Designing a nanobody against TonB, mutant by mutant

The target is TonB from Burkholderiales, an energy transducer that helps bacteria power transport across their outer membrane. The chain used here may be only one domain of it. The binder is a nanobody, a single antibody domain of 117 residues. Residue numbers simply count along each chain as shown, so they do not follow antibody numbering schemes.

Target sequence: MKWLARAMAVGLMMALGVAMASPKVLKKVPPEFPAEAARKGINAGSVKAKLTIGPDGAVTDVEILEAEPKRVFDKASIEALKGWKFEGTGQKETLEIKLVYRNED

Starting binder sequence: QVQLQESGGGLVQAGGSLRLSCKASGIIFSLYTFTWYRQAPGKERELVALIFSNGTILTVDSVKGRFTISRDNVQNTVYLEMNNLKPEDTAVYYCNAQPLGSTEEYWGQGTQVTVSS

Co-folded model of the target and the binder:
């Protein structure tokens, strides 16, 4: 059983390595700037959204919490964010984020 | 070949400001998405902010209103401007670069940010 104790001590040192192997975004779908917004002269905006992330890291739901201007960037944000994937944690997670759109800078 | 060099970290009092830089070489800078991650001691690495090649920005709510990511395509540099810093922002900050549609990615060495109360 001393071998198992050594393995656990090595596992503790691997905590430094495990922390370095942390959750990250595996798939990043960029939101597209809506063509209708550009035609209307709307060149910037922002969206605050709450992501629901399944245990495997897939984004299973996107809730728009705030949008400025309203109803301009919502659909593009949802379409892109639903295509995102994170490293899975084995549990359902939520994440609140803010997207900022600029049409040329 | 490809190099990402972070700088601008240091010790600052709570409420203070720092500007981190990530200078990139050996890539076609305009084709990359850049991401800042941070890792506090004993914690897992976490997403802070990213900026797509098209200029769209994402930030996580935990740094909402305090951190701003930007890119300078002339200087081939990405910035993380950090304001109203808190002790919980203490971490090593890492720059990450990845072209869209690729599993290829590059990391910087990290820069330490320490916020004293």
């Amino acid at each position: 059983m001393k071998w198992l104790a050594r393995a656990m001590a090595v596992g503790l040192m691997m905590a430094l390595g495990v922390a370095m192997a942390s959750p990250k975004v595996l798939k990043k779908v960029p939101p597209e700037f809506p063509a209708e917004a550009a035609r209307k002269g709307i060149n910037a905006g922002s969206v605050k959204a709450k992501l629901t992330i399944g245990p495997d890291g897939a984004v299973t739901d996107v809730e728009i919490l705030e949008a400025e201007p309203k109803r301009v960037f919502d659909k593009a944000s949802i379409e892109a964010l639903k295509g995102w994937k994170f490293e899975g944690t084995g549990q359902k997670e939520t994440l609140e984020i803010k997207l900022v759109y600029r049409n040329e800078d | 070949q490809v190099q990402l060099q972070e700088s601008g970290g240091g010790l600052v009092q709570a409420g203070g400001s720092l500007r981190l830089s990530c200078k990139a070489s050996g890539i076609i800078f305009s084709l990359y998405t850049f991401t800042w991650y941070r890792q506090a001691p004993g914690k897992e690495r976490e997403l802070v902010a990213l900026i797509f090649s098209n200029g769209t920005i994402l930030t996580v709510d935990s740094v909402k209103g305090r951190f701003t990511i930007s890119r300078d395509n002339v200087q081939n540099t990405v910035y993380l401007e950090m304001n109203n810093l808190k002790p919980e922002d203490t971490a090593v900050y890492y720059c990450n670069a990845q072209p869209l549609g690729s599993t290829e990615e590059y990391w910087g060495q990290g820069t330490q940010v320490t916020v004293s109360s």

The site combines a strand of the target, Leu95 to Arg102, with a loop running from Ser22 to Phe33, and Trp84 sits close by. It offers greasy surface, several lysines and an exposed strand edge. The nanobody's second loop (CDR2) lies along the strand, where Ile57, Thr59 and Asp61 pair with it backbone to backbone. Its third loop (CDR3) and parts of its framework cover the lysine-bearing loop.

No laboratory measurements stand behind this account: the structures and the binding outcomes are all computed. Each mutant is compared with the template, meaning the best design so far.

1. Problem: In CDR2, Leu58 packs on the target's Trp84, Ile97 and Leu99, while Thr59 pairs through its backbone with Lys98. I'd be much obliged if you could tell me whether Leu58 to Met with Thr59 to Val improves the affinity of this binder for the target.
Solution: No, predicted affinity is steady, and the template stays as it was. Met58 keeps all three of the old contacts and Val59 keeps the backbone pairing. Methionine is about as greasy as leucine and similar in size, which probably explains why so little changes.

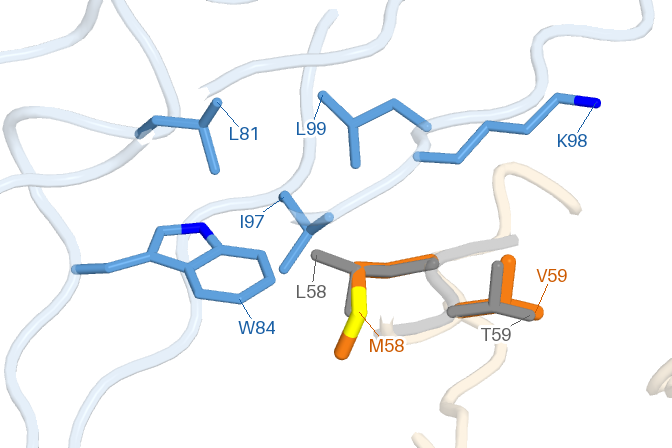
Close-up of Leu58 to Met and Thr59 to Val near the target's Trp84, Ile97, Lys98 and Leu99, with old side chains gray, new ones orange and target residues blue. Dashes in these pictures mark polar contacts in a single prediction; the text follows the consensus of the predictions, so the two can differ.

2. Problem: The same two positions now take bulkier side chains. In terms of binding, is the mutant with Leu58 to Phe and Thr59 to Ile an improvement or a regression over the template, in which Leu58 packs on Trp84, Ile97 and Leu99 and Thr59 pairs with Lys98?
Solution: A regression, and a large one by prediction, so the template is unchanged. Phe58 keeps the old contacts and adds the target's Leu81, and Ile59 still pairs with Lys98. The contacts therefore do not explain the loss. Crowding from the added bulk is one possibility, and the pair cannot be separated.

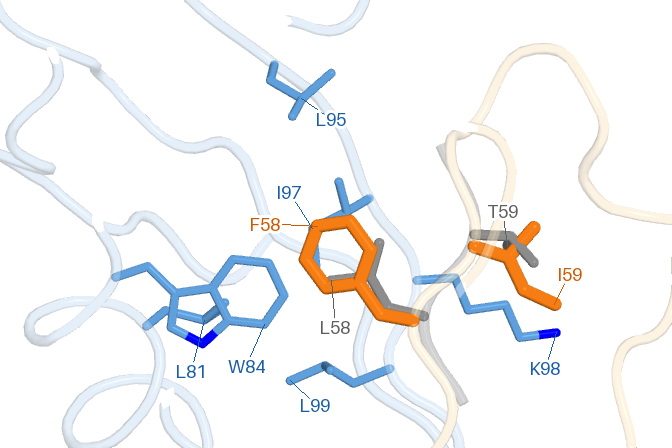
Close-up of Leu58 to Phe and Thr59 to Ile beside the target's Leu81, Trp84, Ile97 and Lys98.

3. Problem: Glu105, in CDR3, forms a salt bridge with the target's Lys24. Explain whether the Glu105 to Trp mutant gains or loses affinity for the target compared with the template.
Solution: It is predicted to lose a great deal of affinity, and the template stands. The model finds no bound arrangement it can trust, so there are no new contacts to read. A likely reason is charge: tryptophan has none, and cannot replace glutamate's salt bridge to a lysine.

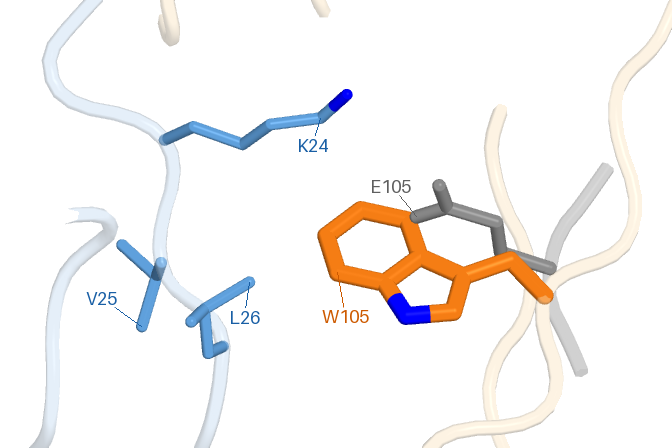
Close-up of Glu105 to Trp near the target's Lys24, Val25 and Leu26.

4. Problem: Two CDR3 residues change together. Leu100 packs on the target's Pro30, and Glu105 holds its salt bridge with Lys24. Good or bad for binding: Leu100 to Gln with Glu105 to Tyr?
Solution: Bad, and by a wide margin in the prediction; the template carries on. Again the binding pose is too uncertain to interpret. Tyrosine, like tryptophan, lacks the negative charge that pairs with Lys24, which may account for part of the loss. How much the glutamine contributes cannot be told from this mutant.

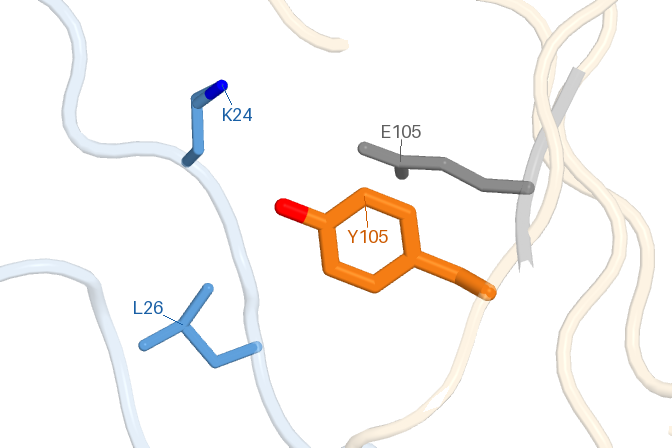
Close-up of Glu105 to Tyr near the target's Lys24 and Leu26.

5. Problem: Asn54 makes only slight contact with the target's Pro30, Pro31 and Arg102, whereas Leu58 packs on Trp84, Ile97 and Leu99. I'd like to know whether Asn54 to Asp combined with Leu58 to Arg improves the binder's affinity.
Solution: No, predicted affinity drops sharply, and neither replacement is kept. The model does not settle on a reliable pose. Arginine brings a positive charge to a spot where leucine meets mostly greasy neighbours, a plausible cause, though the aspartate may also matter.

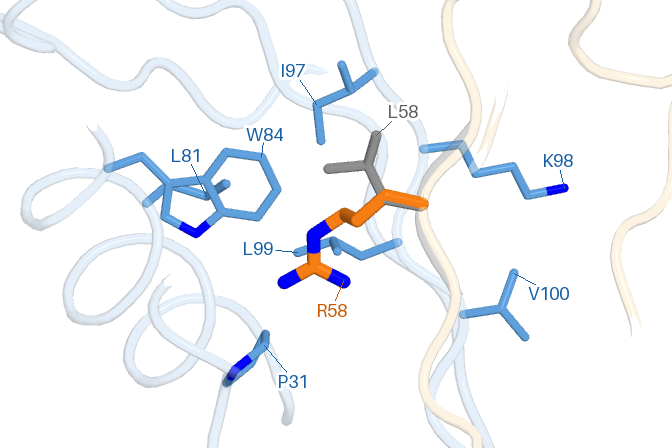
Close-up of Leu58 to Arg, laid onto the template's pose, near the target's Trp84, Ile97 and Leu99.

6. Problem: Phe52, in CDR2, packs on the target's Lys28, Val29, Pro30, Pro31 and Trp84, and Leu100 packs on Pro30. Is the mutant with Phe52 to Leu and Leu100 to Phe an improvement or a regression over the template?
Solution: A regression, again a large one by prediction, so the template keeps both original residues. No dependable pose emerges. Leucine is smaller than phenylalanine and has no aromatic ring, so it may cover the proline-rich loop less well. With two replacements made at once, that stays a guess.

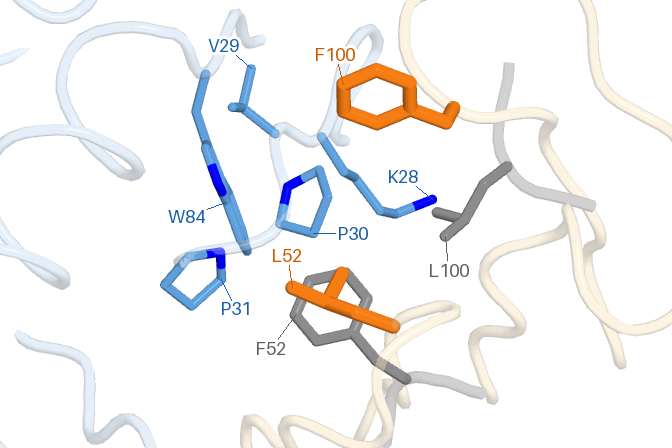
Close-up of Phe52 to Leu and Leu100 to Phe around the target's Lys28, Val29, Pro30, Pro31 and Trp84.

7. Problem: Leu50 sits in CDR2 and packs on the target's Lys28 and Trp84. Does the Leu50 to Tyr mutant gain or lose affinity compared with the template?
Solution: It loses affinity, heavily so in the prediction, and the template is retained. The modelled pose cannot be trusted, so the new contacts are unknown. Tyrosine is larger than leucine and carries a polar hydroxyl, and either trait could suit this position poorly.

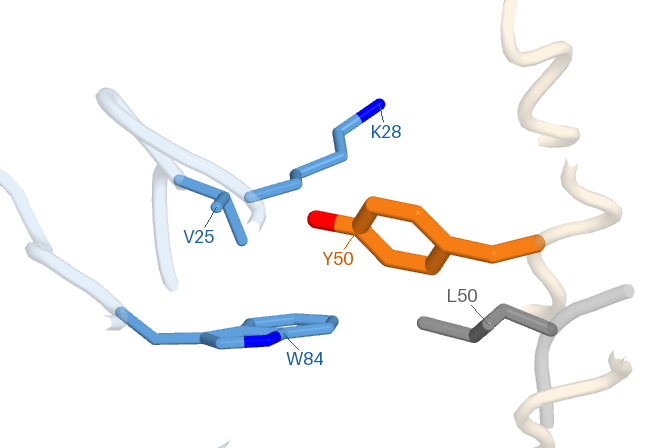
Close-up of Leu50 to Tyr near the target's Val25, Lys28 and Trp84.

8. Problem: Ile57 pairs with the target's Val100, backbone to backbone. Good or bad for binding: Ile57 to Val?
Solution: Neither good nor bad; the computed affinity is level with the template, which does not change. Val57 keeps the pairing and its side chain also packs on Val100, while the binder's Glu46 now touches the target's Ala21. Valine is only slightly smaller than isoleucine and just as nonpolar, so a small effect is unsurprising.

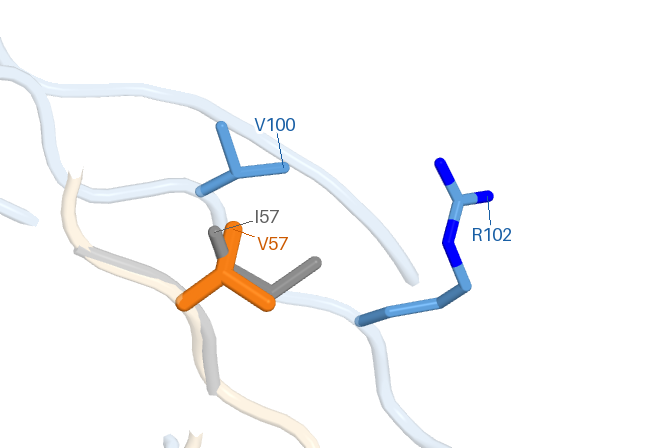
Close-up of Ile57 to Val near the target's Val100 and Arg102.

9. Problem: Thr56, also in CDR2, packs on the target's Pro31. Please tell me whether Thr56 to Ile improves the affinity of this binder for the target.
Solution: Yes, affinity is predicted to improve, and Ile56 becomes part of the template. The new side chain still packs on Pro31 and now reaches Tyr101 as well. Isoleucine is larger and greasier than threonine, which probably suits a spot between a proline and a tyrosine.

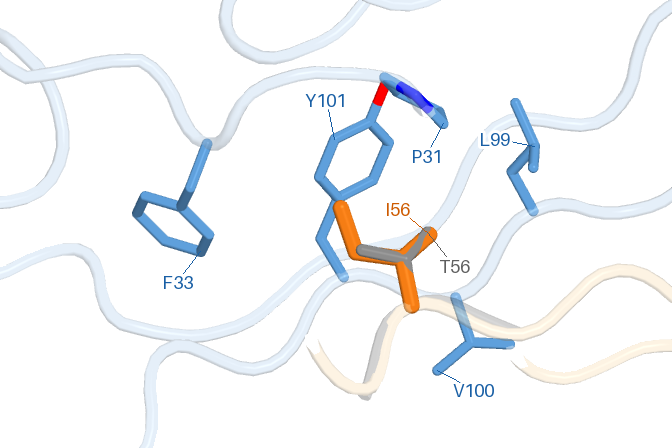
Close-up of Thr56 to Ile near the target's Pro31, Phe33 and Tyr101.

10. Problem: Ser102 lies in CDR3 and has no steady contact with the target. In terms of binding, is Ser102 to Thr an improvement or a regression over the template with Ile56?
Solution: Neither; it is predicted to perform on par, and Ser102 stays. Thr102 makes no steady contact either. Elsewhere, the backbone pairing between the binder's Leu47 and the target's Ser22 is no longer seen, with no clear effect on the outcome. A small change away from the target would be expected to matter little.

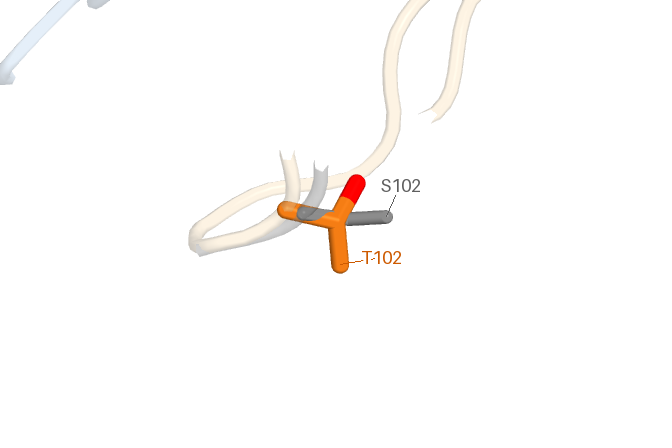
Close-up of Ser102 to Thr, with no target residue near enough to be drawn.

11. Problem: Thr59 pairs through its backbone with the target's Lys98, and Gln98 in CDR3 hydrogen-bonds to Lys28. Explain whether the mutant with Thr59 to Ala and Gln98 to Leu gains or loses affinity compared with the template.
Solution: It loses affinity, by a large predicted margin, and the template is kept. Ala59 retains its pairing, but Leu98 only packs on Lys28. Leu47 also loses its pairing with Ser22, and Leu50 its contact with Lys28. Leucine cannot hydrogen-bond through its side chain, which may contribute, but the two replacements cannot be told apart.

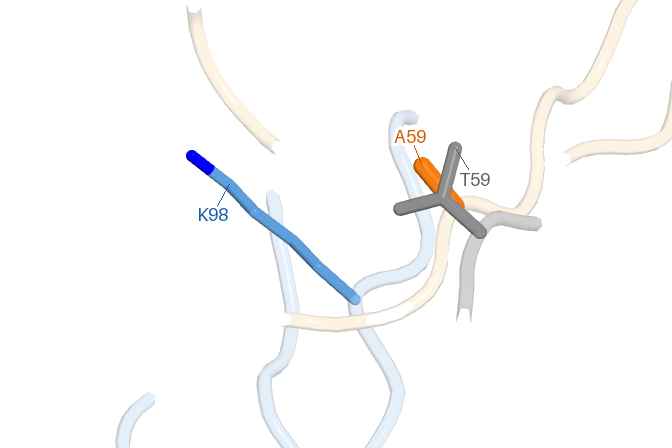
Close-up of Thr59 to Ala beside the target's Lys98.

12. Problem: Phe52 packs on the target's Lys28, Val29, Pro30, Pro31 and Trp84. This time it changes alone. Good or bad for binding: Phe52 to Gln?
Solution: Bad, with a large predicted loss, so Phe52 remains in the template. The model gives no pose worth reading in detail. Glutamine is polar and has no ring, so it is probably a poor substitute against prolines and a tryptophan.

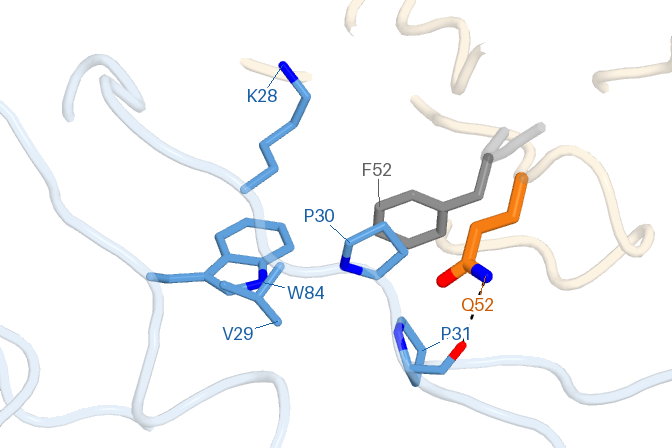
Close-up of Phe52 to Gln around the target's Lys28, Val29, Pro30, Pro31 and Trp84.

13. Problem: Leu58 packs on the target's Trp84, Ile97 and Leu99, in the middle of the stretch that pairs with the strand. Does Leu58 to Pro improve the affinity of this binder?
Solution: No, affinity is predicted to fall steeply, and the template keeps Leu58. Pro58 still touches the same three residues. What disappears lies nearby: Leu47's backbone hydrogen bonding to Ser22 and Val60's packing on Leu95. Proline's ring restricts the backbone, which may disturb this stretch.

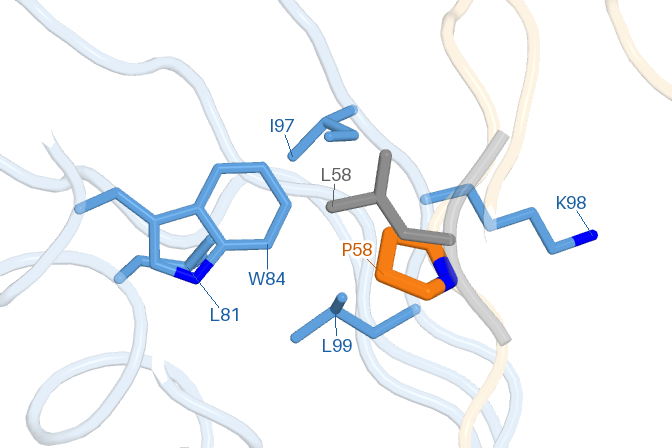
Close-up of Leu58 to Pro near the target's Trp84, Ile97, Lys98 and Leu99.

14. Problem: Leu50 packs on the target's Lys28 and Trp84, while Ile56 packs on Pro31 and Tyr101. Is the mutant with Leu50 to Phe and Ile56 to Val an improvement or a regression over the template?
Solution: A regression, predicted to be large, so both template residues stay. Phe50 and Val56 keep the contacts of the residues they replace. The binder's Glu44 gains contact with Met20, but Leu47 loses its links to Ser22 and Val25, and Val60 loses Leu95. Phenylalanine's extra bulk may push neighbours away, though valine's share is unknown.

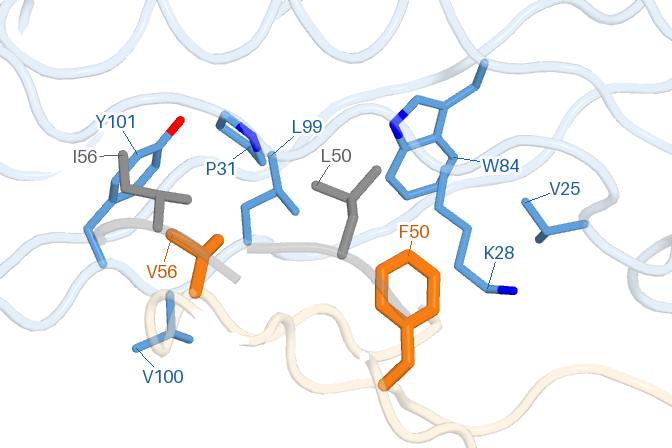
Close-up of Leu50 to Phe and Ile56 to Val near the target's Lys28, Pro31, Trp84 and Tyr101.

15. Problem: Gln98 hydrogen-bonds to the target's Lys28. Does the Gln98 to Trp mutant gain or lose affinity compared with the template?
Solution: It loses affinity in the prediction, plainly but less drastically than many of the mutants above, and Gln98 is kept. Trp98 packs on Val25, Leu26 and Lys28, so it touches more of the target while giving up the hydrogen bond. Greasy contact probably does not make up for the polar partner that the lysine loses.

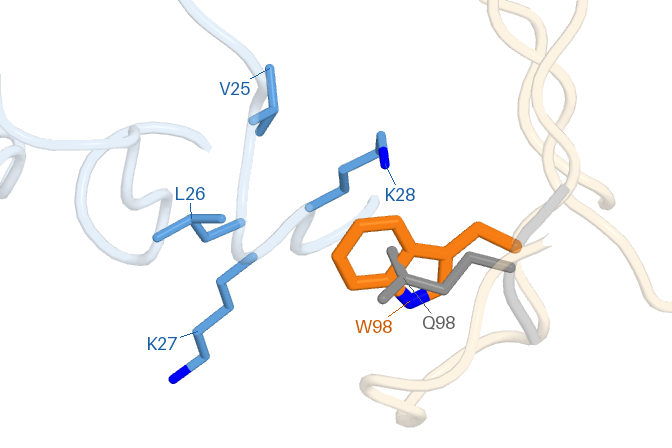
Close-up of Gln98 to Trp near the target's Val25, Leu26 and Lys28.

16. Problem: Leu50 and Ile56 change together again, from the same contacts with Lys28 and Trp84, and with Pro31 and Tyr101. Good or bad for binding: Leu50 to Phe with Ile56 to Leu?
Solution: Bad, and strongly so by prediction; the template does not move. No reliable pose is found, so the contacts offer no explanation. Phenylalanine's size at position 50 is again a possible cause, but this pair does not isolate it.

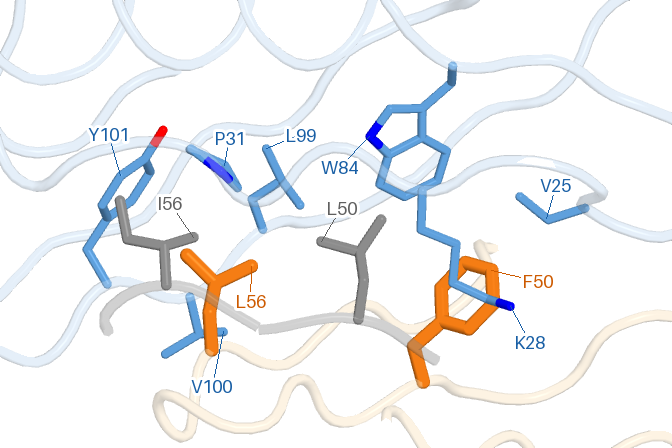
Close-up of Leu50 to Phe and Ile56 to Leu near the target's Lys28, Pro31, Trp84 and Tyr101.

17. Problem: Ile57 pairs with Val100 through its backbone, and Gln98 hydrogen-bonds to Lys28. I'd be glad to learn whether Ile57 to Thr together with Gln98 to Glu improves affinity for the target.
Solution: Yes, predicted affinity improves, and Thr57 and Glu98 join Ile56 in the template. Thr57 keeps the backbone pairing, and Glu98 now forms a salt bridge with Lys28, although Leu50 no longer packs on that lysine. Opposite charges attract, so Glu98 is a plausible contributor, but the pair was not split.

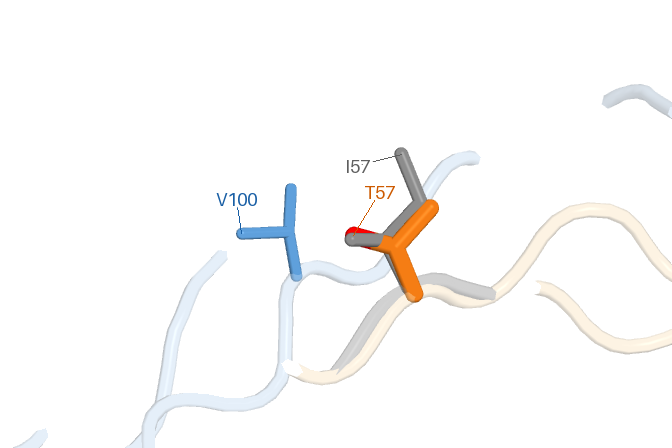
Close-up of Ile57 to Thr beside the target's Val100.

18. Problem: Ile56 packs on the target's Pro31 and Tyr101. In terms of binding, is Ile56 to Leu, now made alone, an improvement or a regression over the template?
Solution: A regression, of plain size in the prediction, so Ile56 stays. Leu56 still packs on both residues, but the binder's Asn54 loses its side-chain hydrogen bond to the backbone of Pro31. Leucine is as greasy as isoleucine but branches differently, so shape may be what counts here.

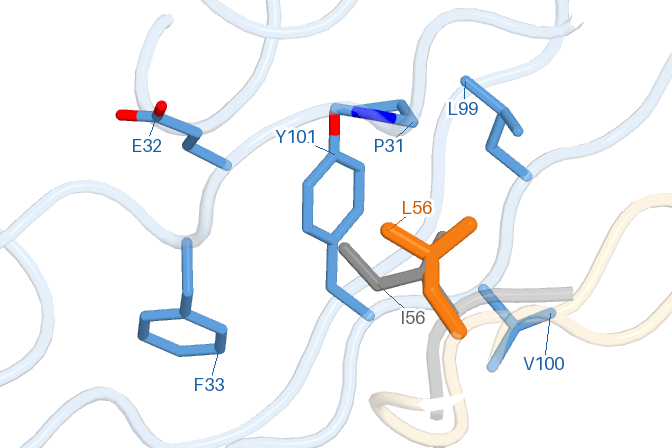
Close-up of Ile56 to Leu near the target's Pro31, Phe33 and Tyr101.

19. Problem: Phe52 packs on Lys28, Val29, Pro30, Pro31 and Trp84. Explain whether the Phe52 to Trp mutant gains or loses affinity compared with the template.
Solution: Neither; affinity is predicted to be conserved, and Phe52 stays. Trp52 packs on Val29, Pro30, Pro31, Trp84 and Leu99, and its side chain hydrogen-bonds to the backbone of Lys28. The binder's Thr35 also touches Lys28. Both residues are large and aromatic, which likely explains why one can stand in for the other.

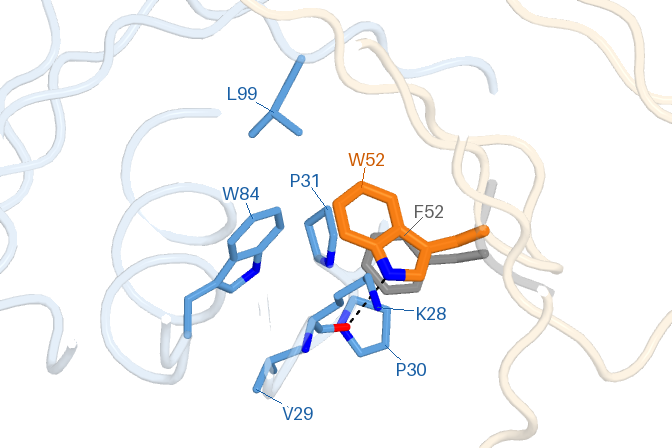
Close-up of Phe52 to Trp near the target's Lys28, Pro30, Pro31, Trp84 and Leu99.

The best design overall is therefore the template from mutant 17. It differs from the starting binder by Thr56 to Ile, Ile57 to Thr and Gln98 to Glu, and is predicted to bind better than the start.

Final binder sequence: QVQLQESGGGLVQAGGSLRLSCKASGIIFSLYTFTWYRQAPGKERELVALIFSNGITLTVDSVKGRFTISRDNVQNTVYLEMNNLKPEDTAVYYCNAEPLGSTEEYWGQGTQVTVSS

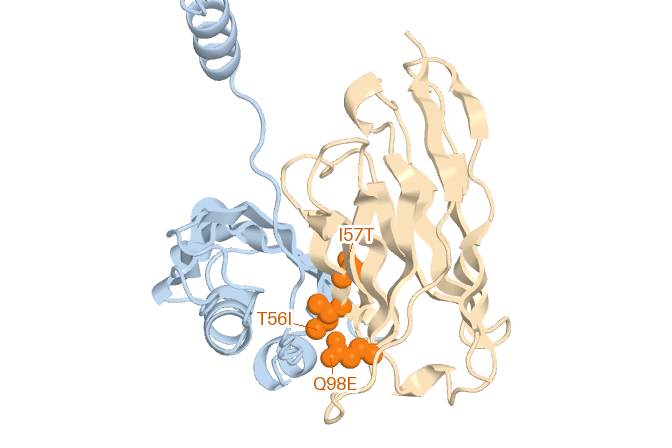
The whole final complex, with the target pale blue, the binder pale orange and the side chains that differ from the start shown as orange spheres.

What does this target want from a binder? The predictions favor greasy side chains of the right size in CDR2. Position 52 wants a large aromatic residue against the Lys28 to Pro31 loop and Trp84: phenylalanine and tryptophan do equally well, while glutamine fails. Position 56 favors isoleucine against Pro31 and Tyr101, ahead of both threonine and leucine. Position 58 suits leucine, with methionine tolerated alongside Val59. Proline there is to be avoided, and phenylalanine and arginine fared badly, though only in pairs. At position 50, leucine is the safe choice: tyrosine fails alone, and phenylalanine fails in both pairs that include it.

Positions 57 and 59 meet the strand through their backbones. Position 57 accepts valine, and threonine in combination with Glu98. At position 59 valine is tolerated beside Met58, but the losses with isoleucine and alanine came in pairs and settle little.

The lysines call for polar or acidic partners in CDR3. Glu105 is best left facing Lys24, since tryptophan fails there and tyrosine fails in a pair. Facing Lys28, position 98 favors glutamine over tryptophan, and glutamate looks promising, though it was only tried with Thr57. Leu100 was never changed alone, so its role remains open, and position 102 appears to matter little. Above all, extra contact is no guarantee of a better predicted binder: Phe58 and Trp98 both touch more of the target, and both mutants rank lower.